# Redesigning a minibinder for PTS transporter subunit IIA

The target is the PTS lactose/cellobiose transporter subunit IIA from Aerococcus.

Target sequence: MDKADERLILELISNSARASDLCDEALEAAKQGVFQQSDILLHQAEEAIAEAHDCQFSLLTKQAQGEDVEVNILMVHGQDHLNRATISHKFTLELCVVYKKLFKQL

Starting binder: DDDSSDEIVKKMRRMMKINLKKLKEKTGDEELVEQVKSIFEKYLKEFENGGEAAYSALLILFDLFGHIKDLN

A model of the two together, with the target as the first chain:
């Protein structure tokens, strides 16, 4: 595997994992009614996901240009992490809105 | 096997009905009730289609109703 490609995949994985952790923290803040903090954390998670997508896009662009990009277990693992982080972010956004409404009723 | 999955879905639907009724009684907010129902139906459909992550989301969604209890 090319070292540049390996670094992109590891960066993809790292940013995806960071996004998932930020989503978990945001949900905990929302459960406690700390919504300024949950909003900040969800925005940071969105930025991490965008960085992971940039890594993915770089690899796809190389392949589309005819460069030799190896598809391996590390690449598949990275894609799985990104998919999971993306789903978690969307769900956490929706649930935080629900918590905000609940706190207004009380 | 397929019957077991159908029983889990039936149980979750029954539990959500009860919880949505409680949410309506506690808040009087029809929009909130519909929003929670919409989230449930979306992730239940993904769970029925074999999405493992959807099951975890459904469990977290049900945890919401424990929070309503604590706010009384």
């Amino acid at each position: 595997m090319d070292k540049a490609d390996e670094r992109l995949i590891l960066e993809l994985i790292s940013n995806s994992a960071r996004a998932s952790d930020l989503c978990d923290e945001a949900l905990e803040a929302a459960k406690q009614g700390v919504f300024q903090q949950s909003d900040i954390l969800l925005h940071q998670a969105e930025e991490a996901i965008a960085e992971a997508h940039d890594c993915q896009f770089s690899l796809l662009t190389k392949q589309a240009q005819g460069e030799d990009v190896e598809v391996n277990i590390l690449m598949v693992h990275g894609q799985d992490h990104l998919n999971r982080a993306t789903i978690s972010h969307k769900f956490t956004l929706e649930l935080c809105v629900v918590y905000k409404k609940l706190f207004k009723q009380l | 096997d397929d019957d077991s999955s159908d029983e889990i879905v039936k149980k979750m639907r029954r539990m959500m009905k009860i919880n949505l009724k409680k949410l309506k009684e506690k808040t009087g907010d029809e929009e909130l009730v519909e929003q929670v129902k919409s989230i449930f139906e979306k992730y239940l459909k993904e769970f029925e289609n074999g999405g493992e992550a959807a099951y975890s989301a459904l469990l977290i969604l049900f945890d919401l109703f424990g929070h309503i209890k604590d706010l009384n």

Every structure and outcome here is a computed prediction, with no binding measurements behind it.

## I to V at position 68

The first variant changes I to V at position 68, in the binder's third helix. The predicted verdict is neutral for binding relative to the template, meaning the best design so far.

I68 rests against the target's L102, while valine, one carbon smaller, only grazes it. That contact seems to contribute little here. The starting design remains the template.

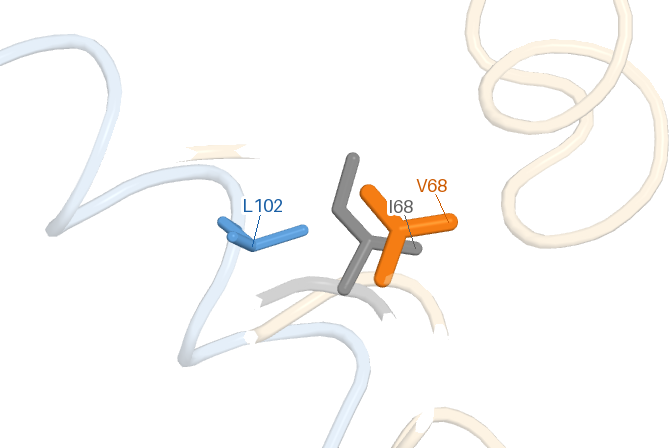
I to V at binder position 68, with the old side chain in gray, the new one in orange and the target's L102 in blue. In every panel, a dashed line is a polar contact in that particular model; only those that persist from model to model count as bonds in the text.

## D to S at position 29, L to F at position 64

Computationally, the binder carrying D to S at position 29 and L to F at position 64 binds more favorably than the template.

In the loop, serine keeps the hydrogen bond that aspartate makes to the target's Q105. On helix 3, phenylalanine keeps leucine's contacts with target V98, Y99 and L102 and also reaches L95. The larger ring may fill this hydrophobic patch better, though neither substitution is tested alone. Elsewhere, binder E31 gains a salt bridge to target K101, while binder T27 and I68 lose their packing. Both substitutions carry forward.

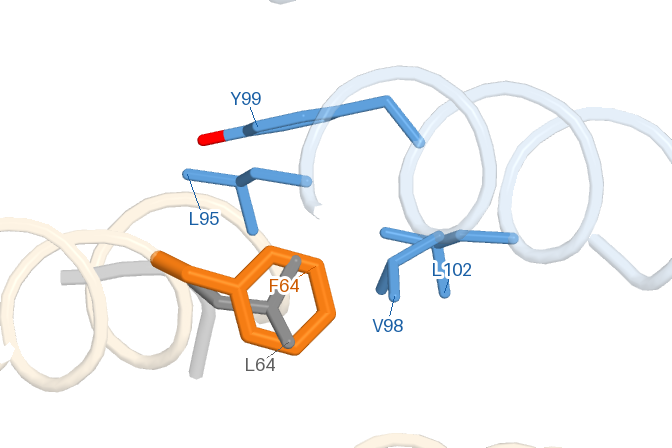
L to F at position 64, beside target L95, V98, Y99 and L102.

## K to Y at position 42, Y to K at position 43

If K to Y at position 42 and Y to K at position 43 are applied, binding is expected to go down.

These helix 2 neighbors both engage the target's E94, K42 through a salt bridge and Y43 through a hydrogen bond. Y43 also lies against target F91 and hydrogen bonds to its backbone. After the swap, Y42 has no lasting partner and K43 keeps only the F91 packing. Losing the polar network is a likely cost, and the template stands.

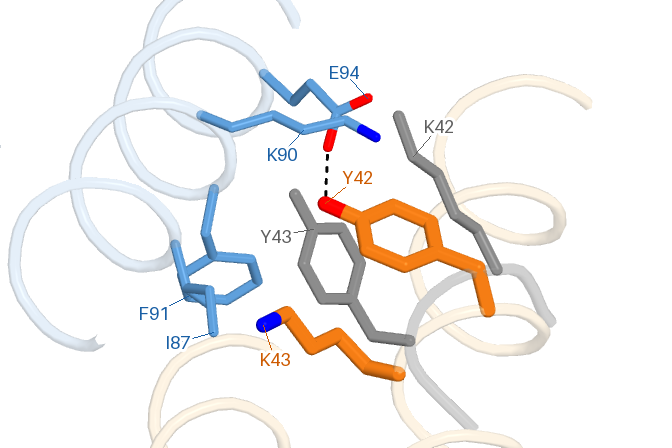
K to Y at position 42 and Y to K at position 43, with target I87, K90, F91 and E94.

## Y to D at position 43, A to M at position 53

Y to D at position 43 with A to M at position 53 leaves the binder's predicted hold much looser than the template's.

The variant cannot be placed reliably on the target, so only the old contacts offer clues. Aspartate removes the ring beside target F91 and would put a negative charge near E94. Methionine may crowd the spot where alanine meets target R84 and I87. Neither is kept.

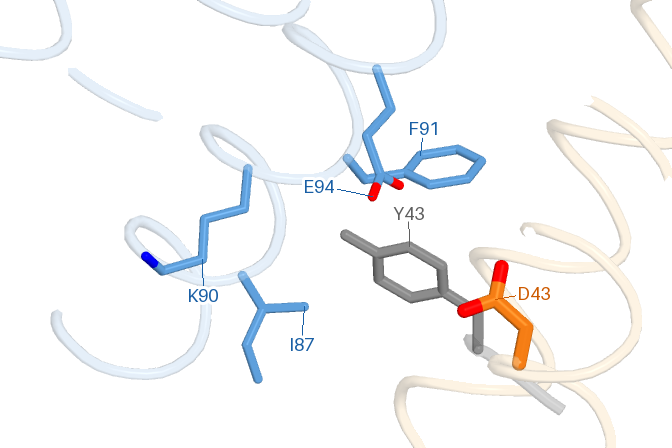
Y to D at position 43, near target I87, K90, F91 and E94.

## H to W at position 67

H to W at position 67 gives a better binder in the prediction.

In the template, this helix 3 histidine leans on the target's K31. Tryptophan keeps that contact and extends to target Y99 and F103, while binder I60 and I68 pick up packing against target L27 and L102, respectively. The broad indole ring probably helps by covering aromatic surface that histidine leaves open. W67 joins the template.

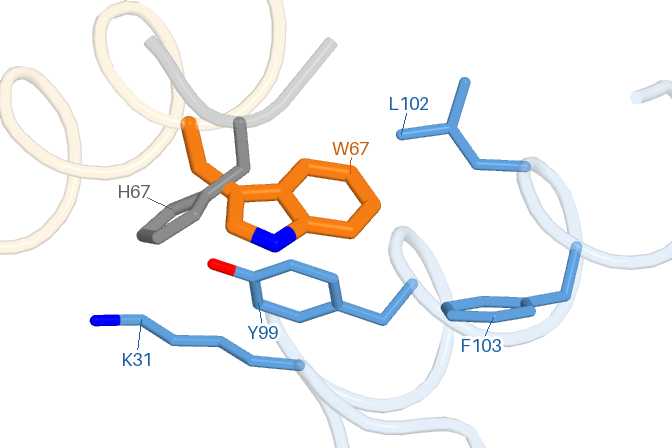
H to W at position 67, among target K31, Y99, L102 and F103.

## Y to N at position 43, I to V at position 68

This variant combines Y to N at position 43 with I to V at position 68. The computed verdict is destabilizing for binding.

Asparagine only brushes the target's F91 and makes neither of tyrosine's hydrogen bonds, to E94 or the F91 backbone. Valine again has little contact with target L102. Since valine alone is neutral in an earlier template, the missing tyrosine is the likelier cause. The pair is dropped.

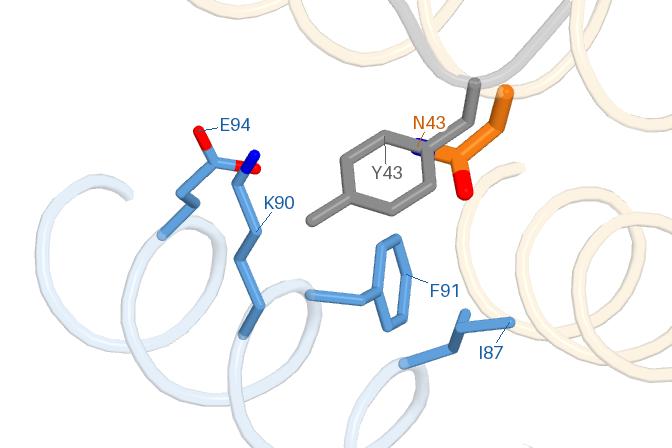
Y to N at position 43, with target I87, K90, F91 and E94.

## Y to W at position 43

Computationally, the binder carrying Y to W at position 43 binds less favorably than the template.

Tryptophan spreads across the target's I87, K90 and F91 and still hydrogen bonds to E94, but the bond to the F91 backbone disappears. This suggests that aromatic bulk is not enough, and that the placement of tyrosine's hydroxyl matters. Y43 stays.

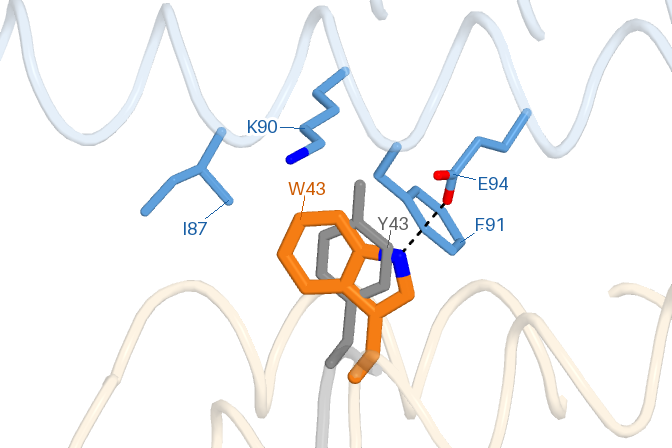
Y to W at position 43, beside target I87, K90, F91 and E94.

## K to R at position 42, A to R at position 53

If the binder takes K to R at position 42 and A to R at position 53, predicted binding falls sharply.

R42 preserves the salt bridge with target E94. R53 retains alanine's contacts with target R84 and I87 and adds N83, while binder I60 loses target L27. These contacts hardly explain so large a drop. One possibility is that a long, positive side chain sits poorly beside the target's own R84. The template is unchanged.

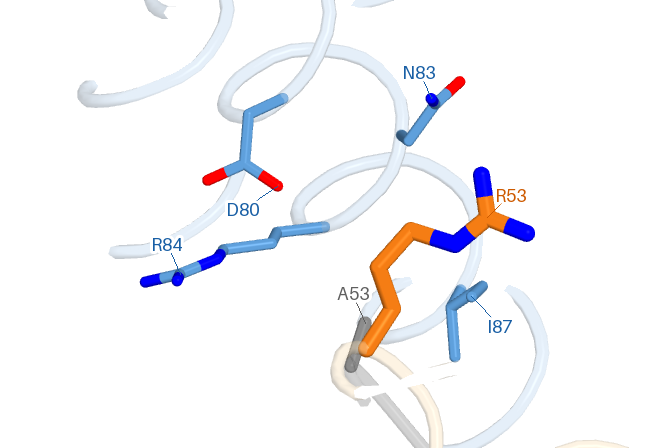
A to R at position 53, with target D80, N83, R84 and I87.

## E to I at position 46, A to P at position 57

E to I at position 46 together with A to P at position 57 leaves the modelled hold on the target tighter.

E46 on helix 2 only skims target I87, and isoleucine makes no persistent contact. On helix 3, proline meets target F91 just as alanine does. Elsewhere, binder T27 gains a backbone hydrogen bond to target Q105, and binder K42 no longer sits close to the like charge of target K90.

The substituted residues' own contacts do not explain the gain. Proline restricts the backbone and might subtly reseat the binder, but the two effects cannot be separated. Both substitutions enter the template.

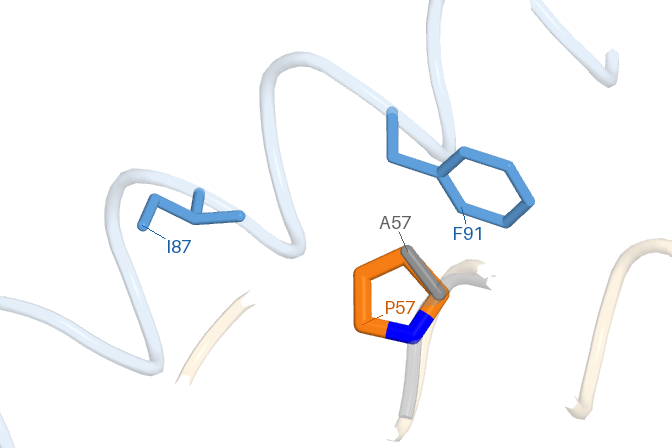
A to P at position 57, next to target I87 and F91.

## D to K at position 2, G to N at position 51

D to K at position 2 plus G to N at position 51 brings essentially no change in predicted binding.

Both positions lie in loops. Position 2 has no stable contact with the target whichever charge it carries. Asparagine at 51 supplies an amide that glycine lacks and hydrogen bonds to target N83, yet the pair shows no net benefit and is not retained.

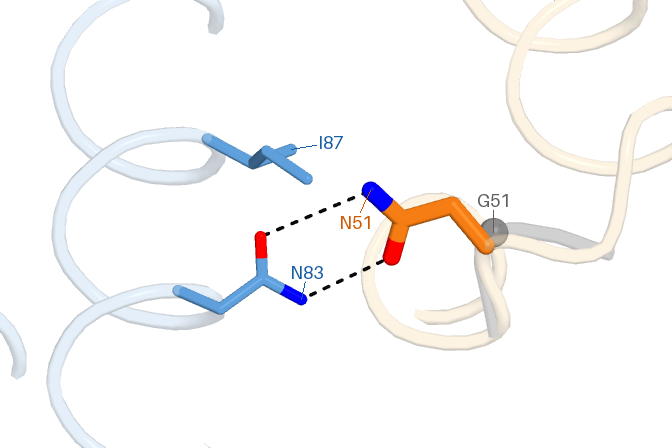
G to N at position 51, near target N83 and I87.

## G to N at position 51

Here the change is G to N at position 51 alone, and the predicted verdict is neutral for binding.

The hydrogen bond to target N83 forms again. A polar contact from a loop may only repay the cost of displacing water and restricting motion. The template keeps its glycine.

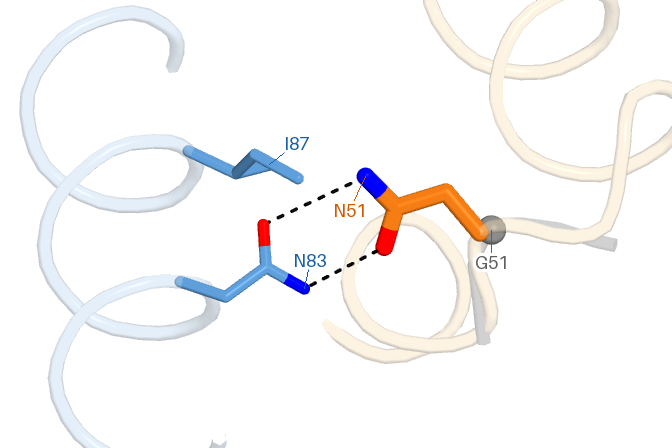
G to N at position 51, with target N83 and I87.

## Y to W at position 43, F to W at position 64

Computationally, the binder with Y to W at position 43 and F to W at position 64 binds far less favorably than the template.

No dependable bound arrangement emerges. W43 is already unfavorable alone in an earlier template, and W64 may be too bulky for phenylalanine's place among target L95, V98, Y99 and L102. Their shares of the loss are unknown, and both are discarded.

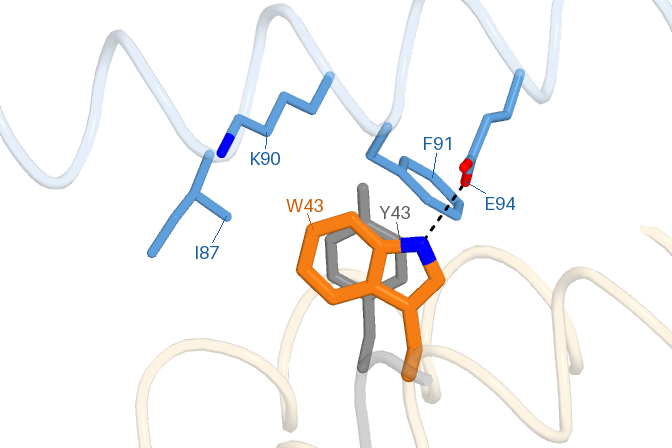
Y to W at position 43, alongside target I87, K90, F91 and E94.

## V to E at position 36, I to V at position 60

If V to E at position 36 and I to V at position 60 are introduced, binding is expected to drop steeply.

Where this variant sits on the target is uncertain. In the template, V36 on helix 2 touches target V98, and I60 on helix 3 spans target L27 and F91. Glutamate would push a charge into a nonpolar contact, while the shorter valine could leave a gap. Either could contribute, and neither carries forward.

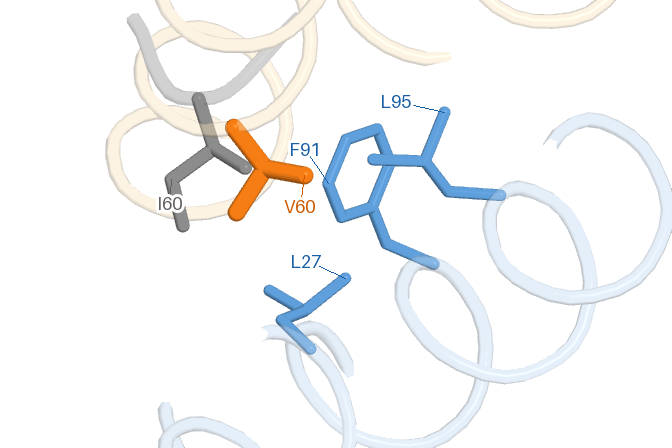
I to V at position 60, overlaid on the template's pose, with target L27, F91 and L95.

## A to Y at position 53

A to Y at position 53 leaves the predicted hold looser than the template's.

Alanine now contacts only the target's R84, whereas tyrosine also reaches N83 and I87. At the far end of the interface, target Q105 trades its hydrogen bond with binder T27 for one with S29. The bulky ring may nudge the whole binder, offsetting the added local contact. A53 remains.

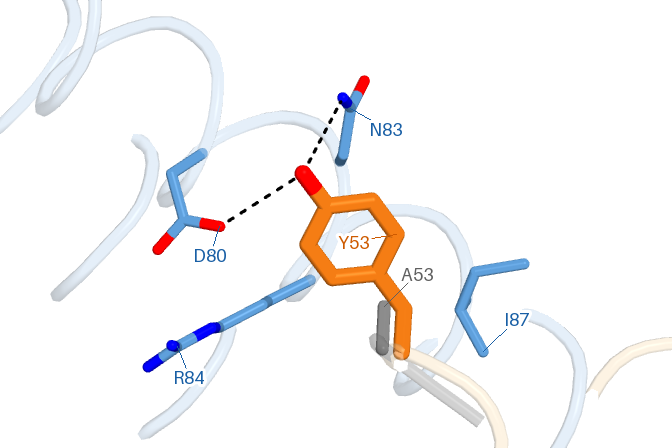
A to Y at position 53, beside target D80, N83, R84 and I87.

## A to T at position 53, I to M at position 60

A to T at position 53 with I to M at position 60 is predicted to make a worse binder.

Threonine adds target N83 to alanine's contact with R84. Methionine keeps isoleucine's contact with target F91 but loses L27, and the backbone hydrogen bond between binder T27 and target Q105 goes too. Extra bulk at 53, a more flexible side chain at 60, or both may be responsible. The template stands.

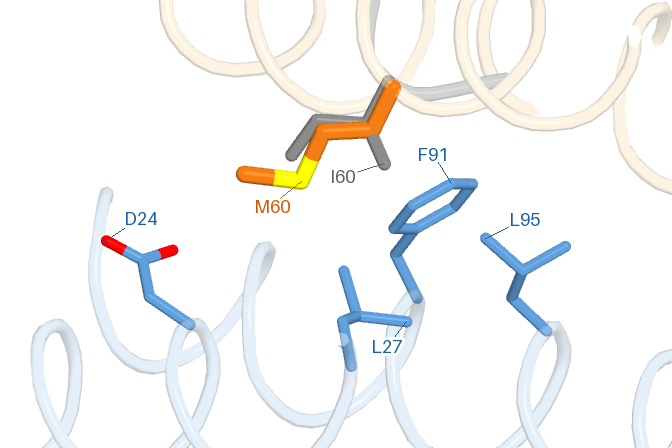
I to M at position 60, among target D24, L27, F91 and L95.

## Y to R at position 43, D to G at position 63

This variant pairs Y to R at position 43 with D to G at position 63. The computed verdict is strongly destabilizing for binding.

The modelled complex is too uncertain to read new contacts from. Arginine could in principle pair with target E94, but it lacks the ring that tyrosine lays against I87 and F91. Glycine removes binder D63's salt bridge to target K31 and may also weaken helix 3. Neither is adopted.

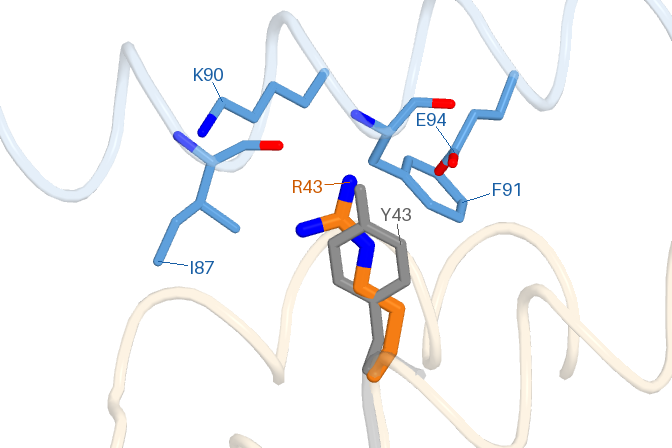
Y to R at position 43, overlaid on the template's pose, with target I87, K90, F91 and E94.

## The resulting design

The best design carries D to S at position 29, E to I at 46, A to P at 57, L to F at 64 and H to W at 67. It is predicted to bind far better than the start, with a confidently modelled interface.

Final binder: DDDSSDEIVKKMRRMMKINLKKLKEKTGSEELVEQVKSIFEKYLKIFENGGEAAYSPLLILFDFFGWIKDLN

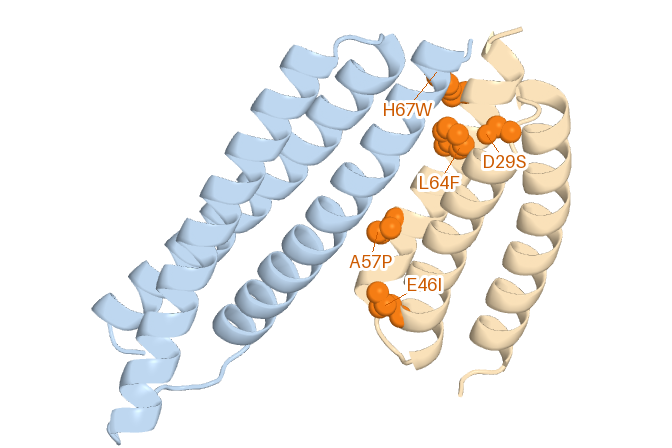
The whole final complex, with the target in pale blue, the binder in pale orange and side chains that differ from the start as orange spheres.

## What this target wants

The predictions favor a nonpolar binder face along the target's F91, L95, V98, Y99, L102 and F103. Binder L32, V36, I39, P57, I60 and L61 supply aliphatic packing, while F64 and W67 add aromatic rings. Of the retained substitutions, only W67 shows its benefit in isolation.

They also favor tyrosine at binder position 43, where it combines packing with hydrogen bonds to target E94 and the F91 backbone. Every variant that replaces it fares worse. Around this core, the best model pairs opposite charges: binder E31, K42 and D63 with target K101, E94 and K31, respectively.

The predictions argue for keeping binder position 53 small. Less certainly, because the evidence comes from paired substitutions, they argue against a charge at 36, a replacement for isoleucine at 60, glycine at 63 and a ring larger than phenylalanine's at 64.